# Fitting a minibinder to a bacterial universal stress protein

This site on a bacterial universal stress protein poses a mixed chemical problem. A strand edge offers backbone hydrogen bonds, greasy side chains beside it need covering, and charged residues line the rim. The 90-residue binder meets them with one strand and two helices. Every structure and binding verdict here comes from computation rather than experiment.

Target: MHDVRHILVPVDLQQHTERLVEFALRIADKLGAQVTIAHVVEEVEYRSDYDSASFEEFEARIRAEAERKMAAVLKQCPRSSPQCTGTLLFGRAADCIVAFARDNAVDMIIMATHGAKGIEKILLGSVADRVLKRAHCPTLVFNPYRGEQGYQVTLNPENSR

Starting binder: MSEEKKEEFIKLAKKLAEESDVLLVKIDDGLALLAIKKGKKIEFFLGTNDPEKVKFMIKILKAIAEVLEKNVKISYDKEKGIITVEDLDE

The two are predicted to dock like this:
Amino acid sequence: MHDVRHILVPVDLQQHTERLVEFALRIADKLGAQVTIAHVVEEVEYRSDYDSASFEEFEARIRAEAERKMAAVLKQCPRSSPQCTGTLLFGRAADCIVAFARDNAVDMIIMATHGAKGIEKILLGSVADRVLKRAHCPTLVFNPYRGEQGYQVTLNPENSR
Amino acid sequence: MSEEKKEEFIKLAKKLAEESDVLLVKIDDGLALLAIKKGKKIEFFLGTNDPEKVKFMIKILKAIAEVLEKNVKISYDKEKGIITVEDLDE
């Protein structure tokens, strides 16, 4: 009986996406799970004065760029196992992630702690915070900076007590 | 779990996530928090003694340990509802 059959990997398609996907694929292999790599293209609010043809062209360019980046990420997927697919979602990031996980019987979510270099406090704040509060399944949070030589810092973690 | 305790748990998870290699979080009935830090034994609470939920969490913990190439001992205290992960290569 398979307890973890489907892992969702939300990605921002930025510089640390490759490390996150590599880690997630190794976890999926150990668990015998398939992987969906998902990127949420966030909606842009428009005033009513925009031209609908220009709006469709703008959306198509955004979608095409996300598709190119996703295709590059999917090159990491193994040929046979674990099964690995990519999808684009459209809307608010946390809402899309939680809804996808529920609607597709996702058993675990794997997300990164850091989205951008140098903004460490924000990385777990909005999207990850909302996902952790609302997801029906476990969320595994991964630090993509782990193992980088230039980030050796002596810390005194509170849980050392 | 009360909303206040849930918010406290999230604050702890955020802090641990910044200082950990990996953090596993589940927030509902059966809440668990696990942070795996280099060379540290970490405990977390399950809010349930449901054997299937316990098996599920342990399976995930084993996979994490294997991917991180850590030799670990995983134990479960049914009375306290605590799973403990001990790094044996320390």

Each design modifies the running best and is compared with it. Changes are always to the binder, and target residues are marked as such.

## The binder's strand and flanking helices

Is changing serine 20 to glycine and valine 25 to leucine bad news for binding? Ser20 grazes target Asn143, while Val25 packs against target Leu132 and pairs its backbone with target Thr139.

Result: Yes, predicted binding is weaker. The binder shifts, Leu25 moves to target Leu140, and the backbone bonds to target Thr139 and Asn143 disappear. Disturbed strand pairing is a plausible cause, though either change could be responsible.

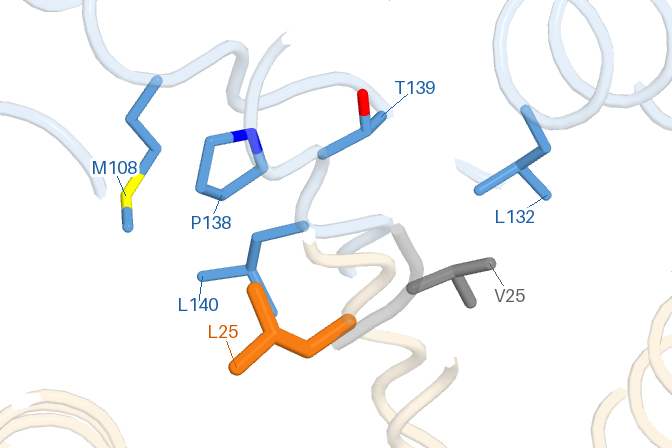
Valine 25 to leucine near target Leu132, Thr139 and Leu140, with the old side chain gray, the new one orange and target residues blue. These views use one predicted model apiece and draw its polar contacts as dashes; the text goes by what most predictions agree on, which may be fewer bonds.

Consider lysine 6 to serine, lysine 15 to arginine, isoleucine 27 to valine and alanine 63 to valine. Ala63 rests on target Leu31, and the others make little or no contact. Does binding rise, fall or hold?

Result: It is predicted to hold, so the running best stays. Val63 reaches target Ile27, Lys30 and Leu31, but its neighbours lose contacts as the binder shifts, perhaps cancelling the gain.

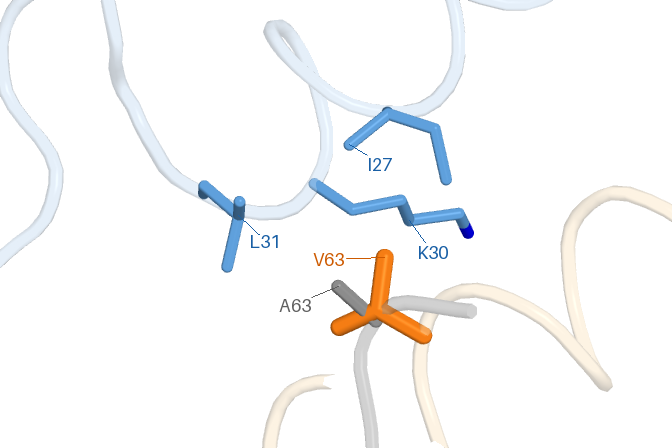
Alanine 63 to valine beside target Ile27, Lys30 and Leu31.

Might alanine 13 to tyrosine with isoleucine 64 to methionine bind more poorly? Ala13 has no steady contact, while Ile64 packs against target Ile27 and Leu140.

Result: Yes, much poorer binding is expected. The model cannot place the binder reliably, leaving no new contacts to interpret.

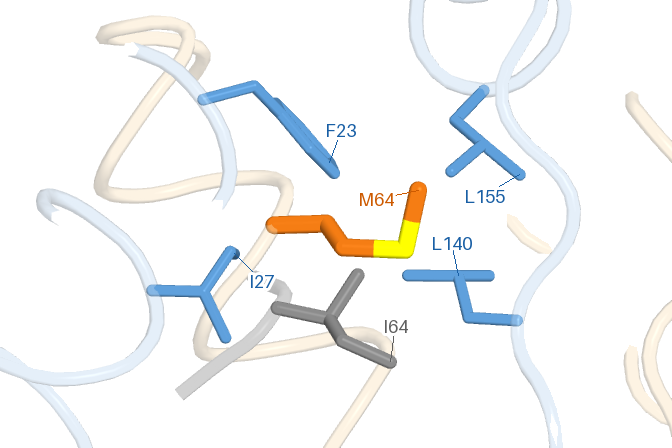
Isoleucine 64 to methionine near target Phe23, Ile27 and Leu140.

Is lysine 26 to proline bad news? Lys26 hydrogen bonds to the backbone of target His136 and lies against target Pro138.

Result: Yes, predicted binding falls sharply, with no dependable bound structure. Proline lacks a backbone NH and restricts the chain's shape, so it probably distorts the pairing strand.

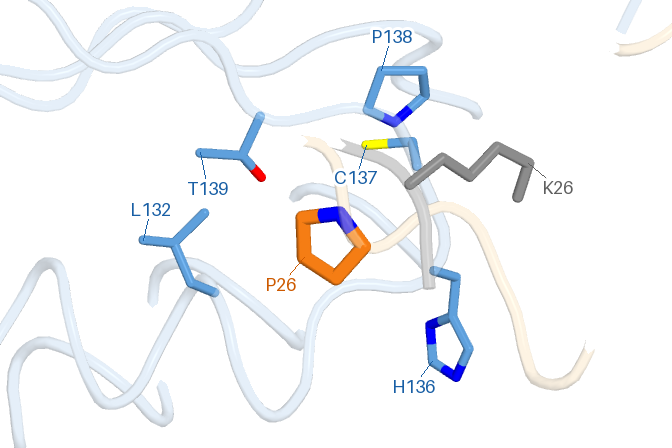
Lysine 26 to proline beside target His136, Cys137 and Pro138.

Take valine 25 to alanine, aspartate 28 to glutamate, isoleucine 42 to tyrosine and alanine 63 to valine. Val25 meets target Leu132 and Thr139, Asp28 brushes target His136, Ile42 has no steady partner, and Ala63 touches target Leu31. Which way does binding move?

Result: Predicted binding is about the same, and nothing is kept. Ala25 gives up target Leu132 but retains its backbone bond. Val63 again spreads its contacts, and binder Glu69 gains a salt bridge to target Arg26, so gains may offset losses.

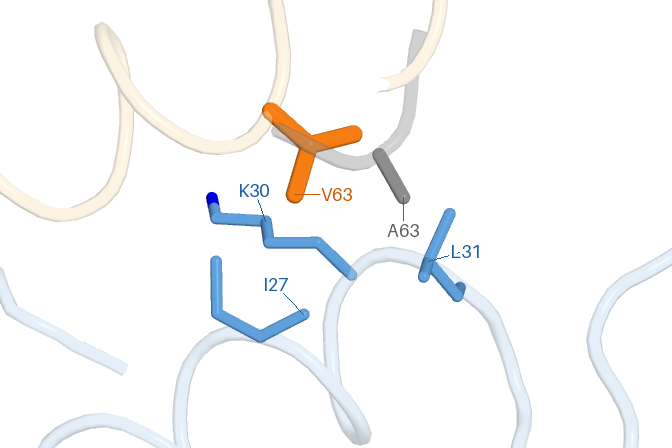
Alanine 63 to valine against target Ile27, Lys30 and Leu31.

## Around target Ile27 and Leu140

Might isoleucine 64 to methionine alone weaken binding? Ile64 sits against target Ile27 and Leu140.

Result: Yes, a large loss is expected. Met64 keeps both partners, but the binder shifts and its Ile60 leaves target Val4. The longer side chain may prop the helix out of position.

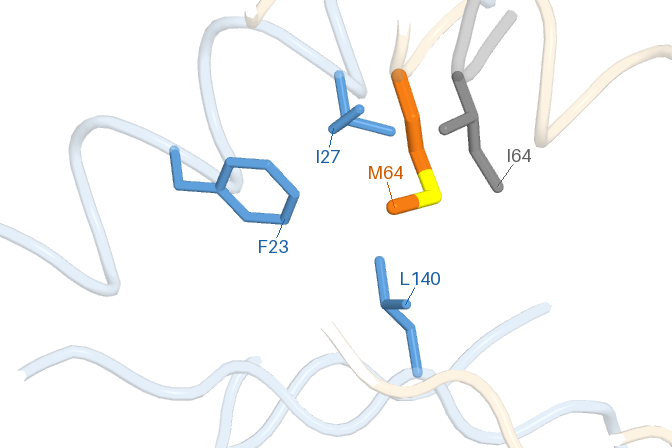
Isoleucine 64 to methionine beside target Phe23, Ile27 and Leu140.

Is it bad news to combine glutamate 19 to arginine, leucine 23 to phenylalanine, alanine 63 to glutamate and leucine 68 to phenylalanine? Glu19 has no steady partner, Leu23 pairs with the backbone of target Val141, Ala63 touches target Leu31, and Leu68 skims target Phe23.

Result: Yes, the prediction is far worse, and the binder finds no trustworthy placement. Two bulky rings and a charge beside a leucine are all suspects, but none is tested alone.

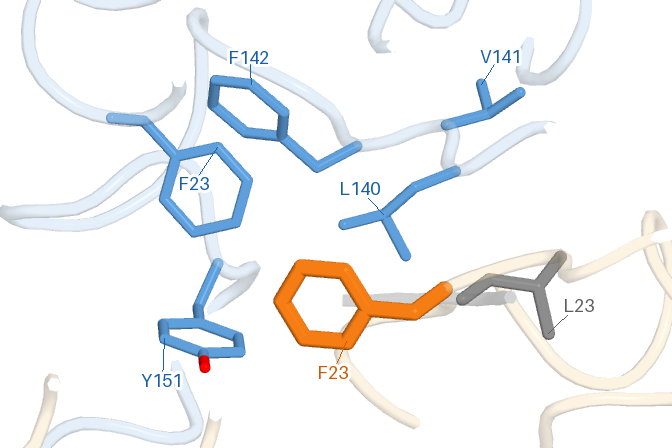
Leucine 23 to phenylalanine near target Leu140, Val141 and Phe142.

Consider isoleucine 64 to alanine, which trims the side chain touching target Ile27 and Leu140. Does it raise, lower or preserve binding?

Result: It raises predicted binding and becomes the running best. Ala64 keeps only target Leu140, but binder Met57 and Ile60 now reach target Pro138, and Ile60 also meets target Leu140. A small residue seems to let the helix settle closer, consistent with methionine's poor showing.

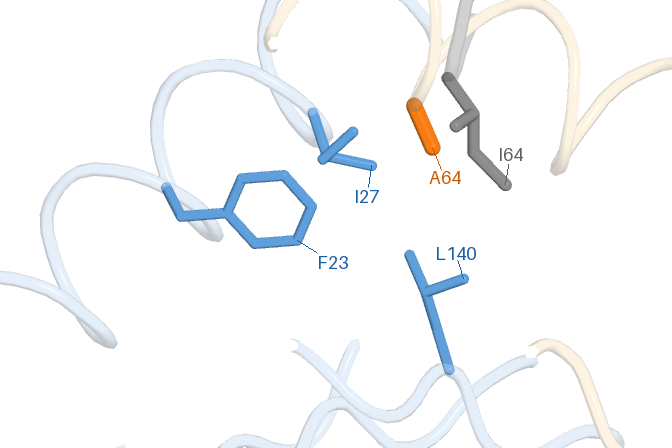
Isoleucine 64 to alanine near target Phe23, Ile27 and Leu140.

## The first helix and the charged rim

Might isoleucine 10 to valine with leucine 23 to valine bind more poorly? Ile10 packs against target Leu132 and Lys133, and Leu23 pairs with target Val141.

Result: No, it should bind better by the prediction, and both changes join the running best. Val10 touches target Asp129 and Lys133, while Val23 keeps the backbone bond. Valine's preference for strands may help at 23, but the contacts do not explain the gain.

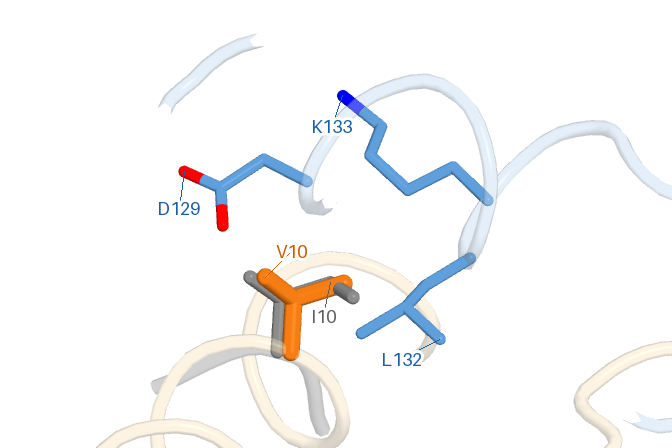
Isoleucine 10 to valine beside target Asp129, Leu132 and Lys133.

Are glutamate 3 to serine, lysine 6 to arginine, alanine 17 to serine and valine 25 to isoleucine bad news together? Glu3 has no steady contact, Lys6 grazes target Lys133, Ala17 lies lightly near target Val141, and Val25 meets target Leu132 and Thr139.

Result: Yes, predicted binding is much weaker. Arg6 presses against target Lys133, binder Glu7 loses its salt bridge there, and Ile25 moves to target Leu140 without its backbone bond. Crowding two positive charges may contribute, though no change is isolated.

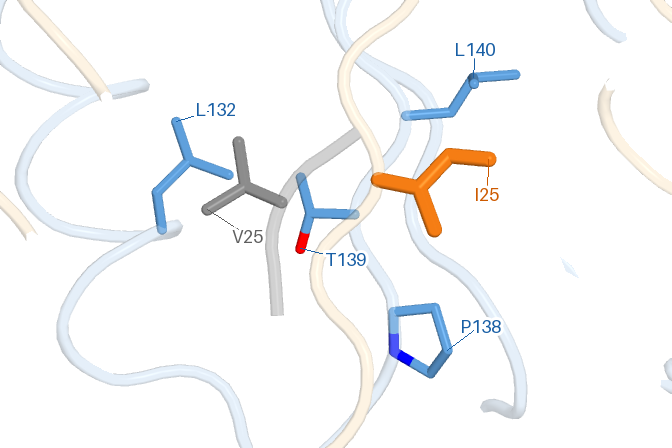
Valine 25 to isoleucine near target Leu132, Thr139 and Leu140.

Consider glutamate 7 to glutamine, serine 20 to asparagine, phenylalanine 56 to leucine and alanine 63 to methionine. Glu7 forms a salt bridge with target Lys133, Ser20 brushes target Asn143, Phe56 covers target His2, Val4 and Pro138, and Ala63 touches target Leu31. What happens to binding?

Result: It drops steeply in the model. Gln7 loses the bridge, Leu56 only skims target Pro138, and the first helix changes partners. Met63 adds contacts, but these apparently cannot make up for losses on both helices.

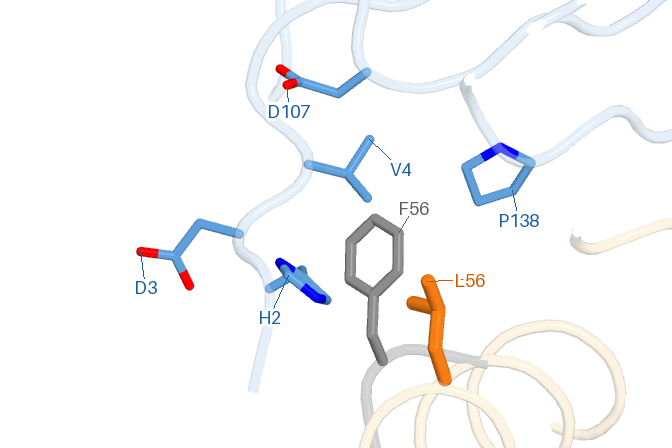
Phenylalanine 56 to leucine near target His2, Val4 and Pro138.

## Along the strand edge and beside it

Might glutamate 18 to aspartate, valine 22 to methionine, lysine 26 to glutamate and glutamate 52 to aspartate weaken binding? Glu18 grazes target Ile122 and Leu123, Val22 touches target Leu140, Lys26 meets target His136, Cys137 and Pro138, and Glu52 has no steady partner.

Result: Yes, poorer binding is expected. Asp18 gains a salt bridge to target Lys121, but Glu26 lacks the bond to target His136, and binder Asp21 unpairs from target Asn143. Fraying at the strand's ends may outweigh the new bridge.

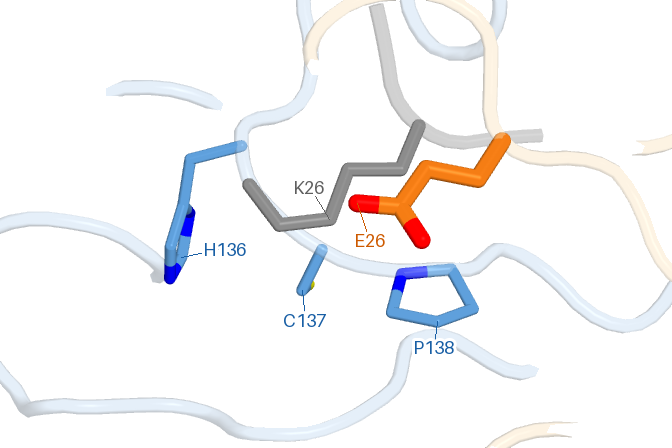
Lysine 26 to glutamate beside target His136, Cys137 and Pro138.

Is leucine 24 to asparagine with lysine 26 to asparagine bad news? Leu24 packs against target Leu140, and Lys26 spans target His136 to Pro138.

Result: Yes, the predicted loss is large. Asn24 still touches target Leu140, while Asn26 keeps only target Pro138. Short polar amides probably cover this greasy surface poorly, and asparagine is a weak strand former.

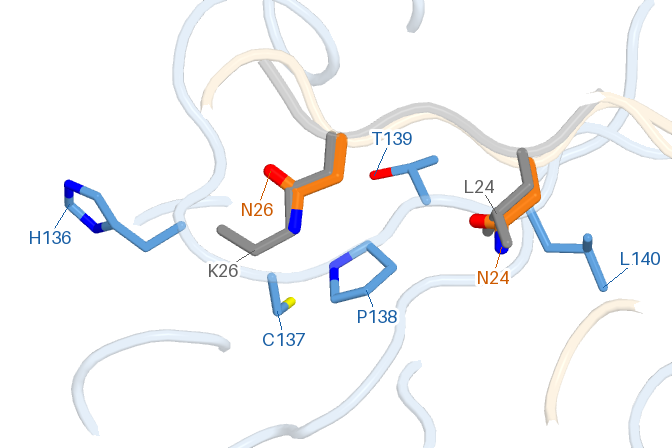
Leucine 24 and lysine 26 to asparagine along target His136 to Leu140.

Consider serine 20 to glycine alone, at a loop position that only brushes target Asn143. Does it raise, lower or preserve binding?

Result: It lowers predicted binding greatly. Local contacts barely change, but the binder shifts and its Lys26 loses the bond to target His136. Glycine may loosen the loop that positions the strand, which could also explain the earlier loss alongside Leu25.

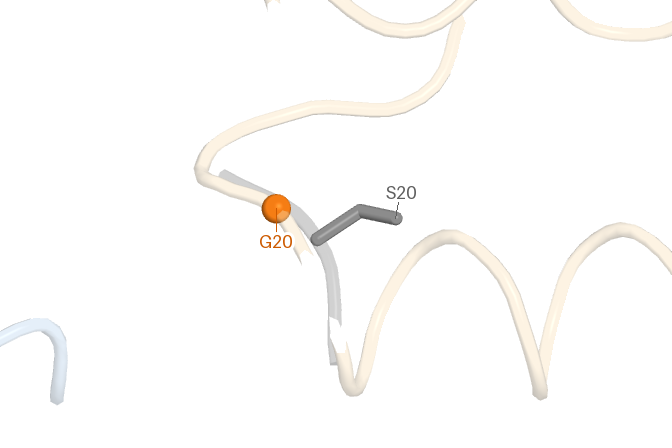
Serine 20 to glycine, with no target residue close enough to draw.

Might valine 67 to phenylalanine bind more poorly? Val67 nestles among target Phe23, Arg26 and Ile27, with a backbone hydrogen bond to that arginine.

Result: Yes, far weaker binding is expected. The ring reaches target Glu22 and Phe142, but target Ile27 and the hydrogen bond are lost, and binder Lys26 loses contacts too. The space probably suits a more compact side chain.

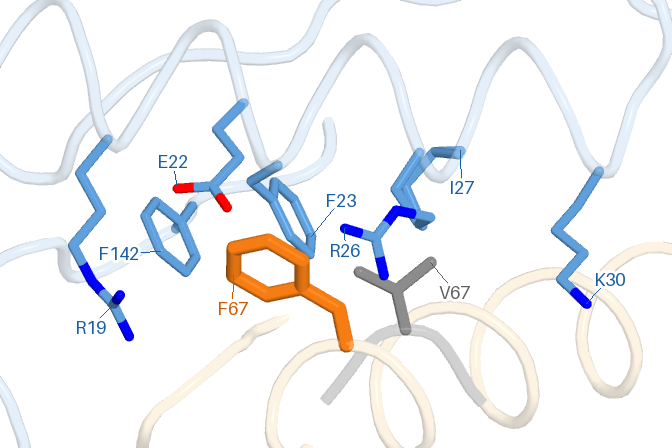
Valine 67 to phenylalanine among target Phe23, Arg26, Ile27 and Phe142.

Is it bad news to combine lysine 6 to valine, glutamate 19 to aspartate, valine 25 to isoleucine and lysine 26 to tyrosine? Lys6 grazes target Lys133, Glu19 has no steady partner, Val25 meets target Leu132 and Thr139, and Lys26 spans target His136 to Pro138.

Result: No, the prediction is good news, and all four changes are kept. Val6 packs against target Lys133 without bringing a like charge, and Asp19 brushes target Asn143. Ile25 retains both partners this time, so its fit seems to depend on its surroundings. Tyr26 lies on target Cys137 and Pro138, where its ring may compensate for the lost hydrogen bond. No single change can claim the gain.

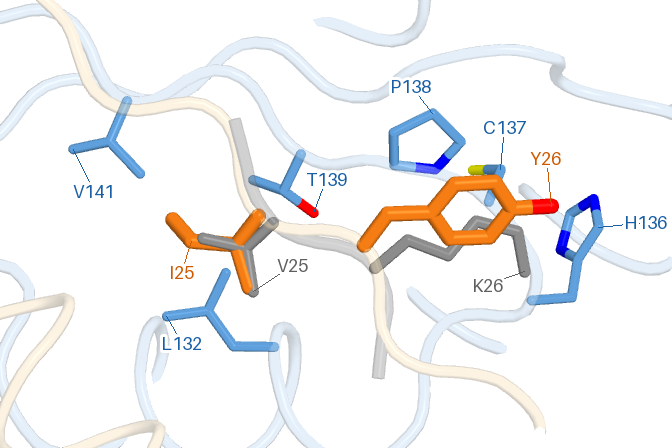
Lysine 26 to tyrosine and valine 25 to isoleucine near target Leu132, Cys137, Pro138 and Thr139.

## What this target wants

That last design is the best overall, with a confidently modelled interface and far better predicted binding than the start. It carries Val6, Val10, Asp19, Val23, Ile25, Tyr26 and Ala64.

Final binder: MSEEKVEEFVKLAKKLAEDSDVVLIYIDDGLALLAIKKGKKIEFFLGTNDPEKVKFMIKILKAAAEVLEKNVKISYDKEKGIITVEDLDE

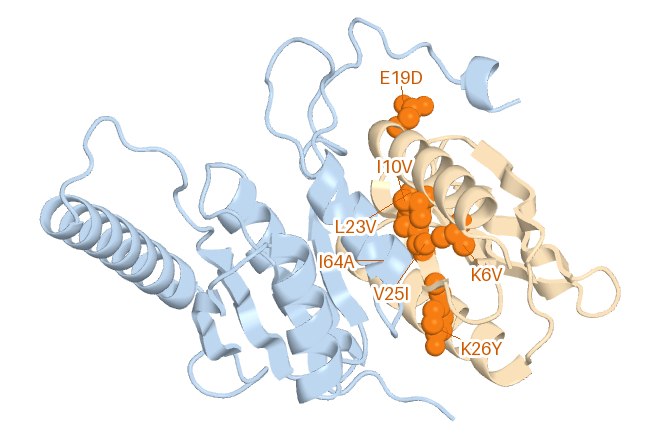
The final complex, with the target pale blue, the binder pale orange and changed side chains as orange spheres.

The predictions favor an intact strand, with binder positions 21, 23 and 25 pairing with target Asn143, Val141 and Thr139. Hydrophobic residues at 22 and 24 cover target Leu140, valine or isoleucine at 25 meets target Leu132, and tyrosine at 26 suits target Pro138.

On the first helix, they favor valines at 6 and 10, with Glu7 facing target Lys133. On the second, Phe56 and Ile60 cover target Val4 and Pro138, Glu66 pairs with target Lys30, and small residues at 64 and 67 appear to allow a close fit. Several of these preferences rest on grouped changes or modelled contacts alone. The clearest things to avoid, each predicted to be costly by itself, are glycine at 20, proline at 26, methionine at 64 and phenylalanine at 67.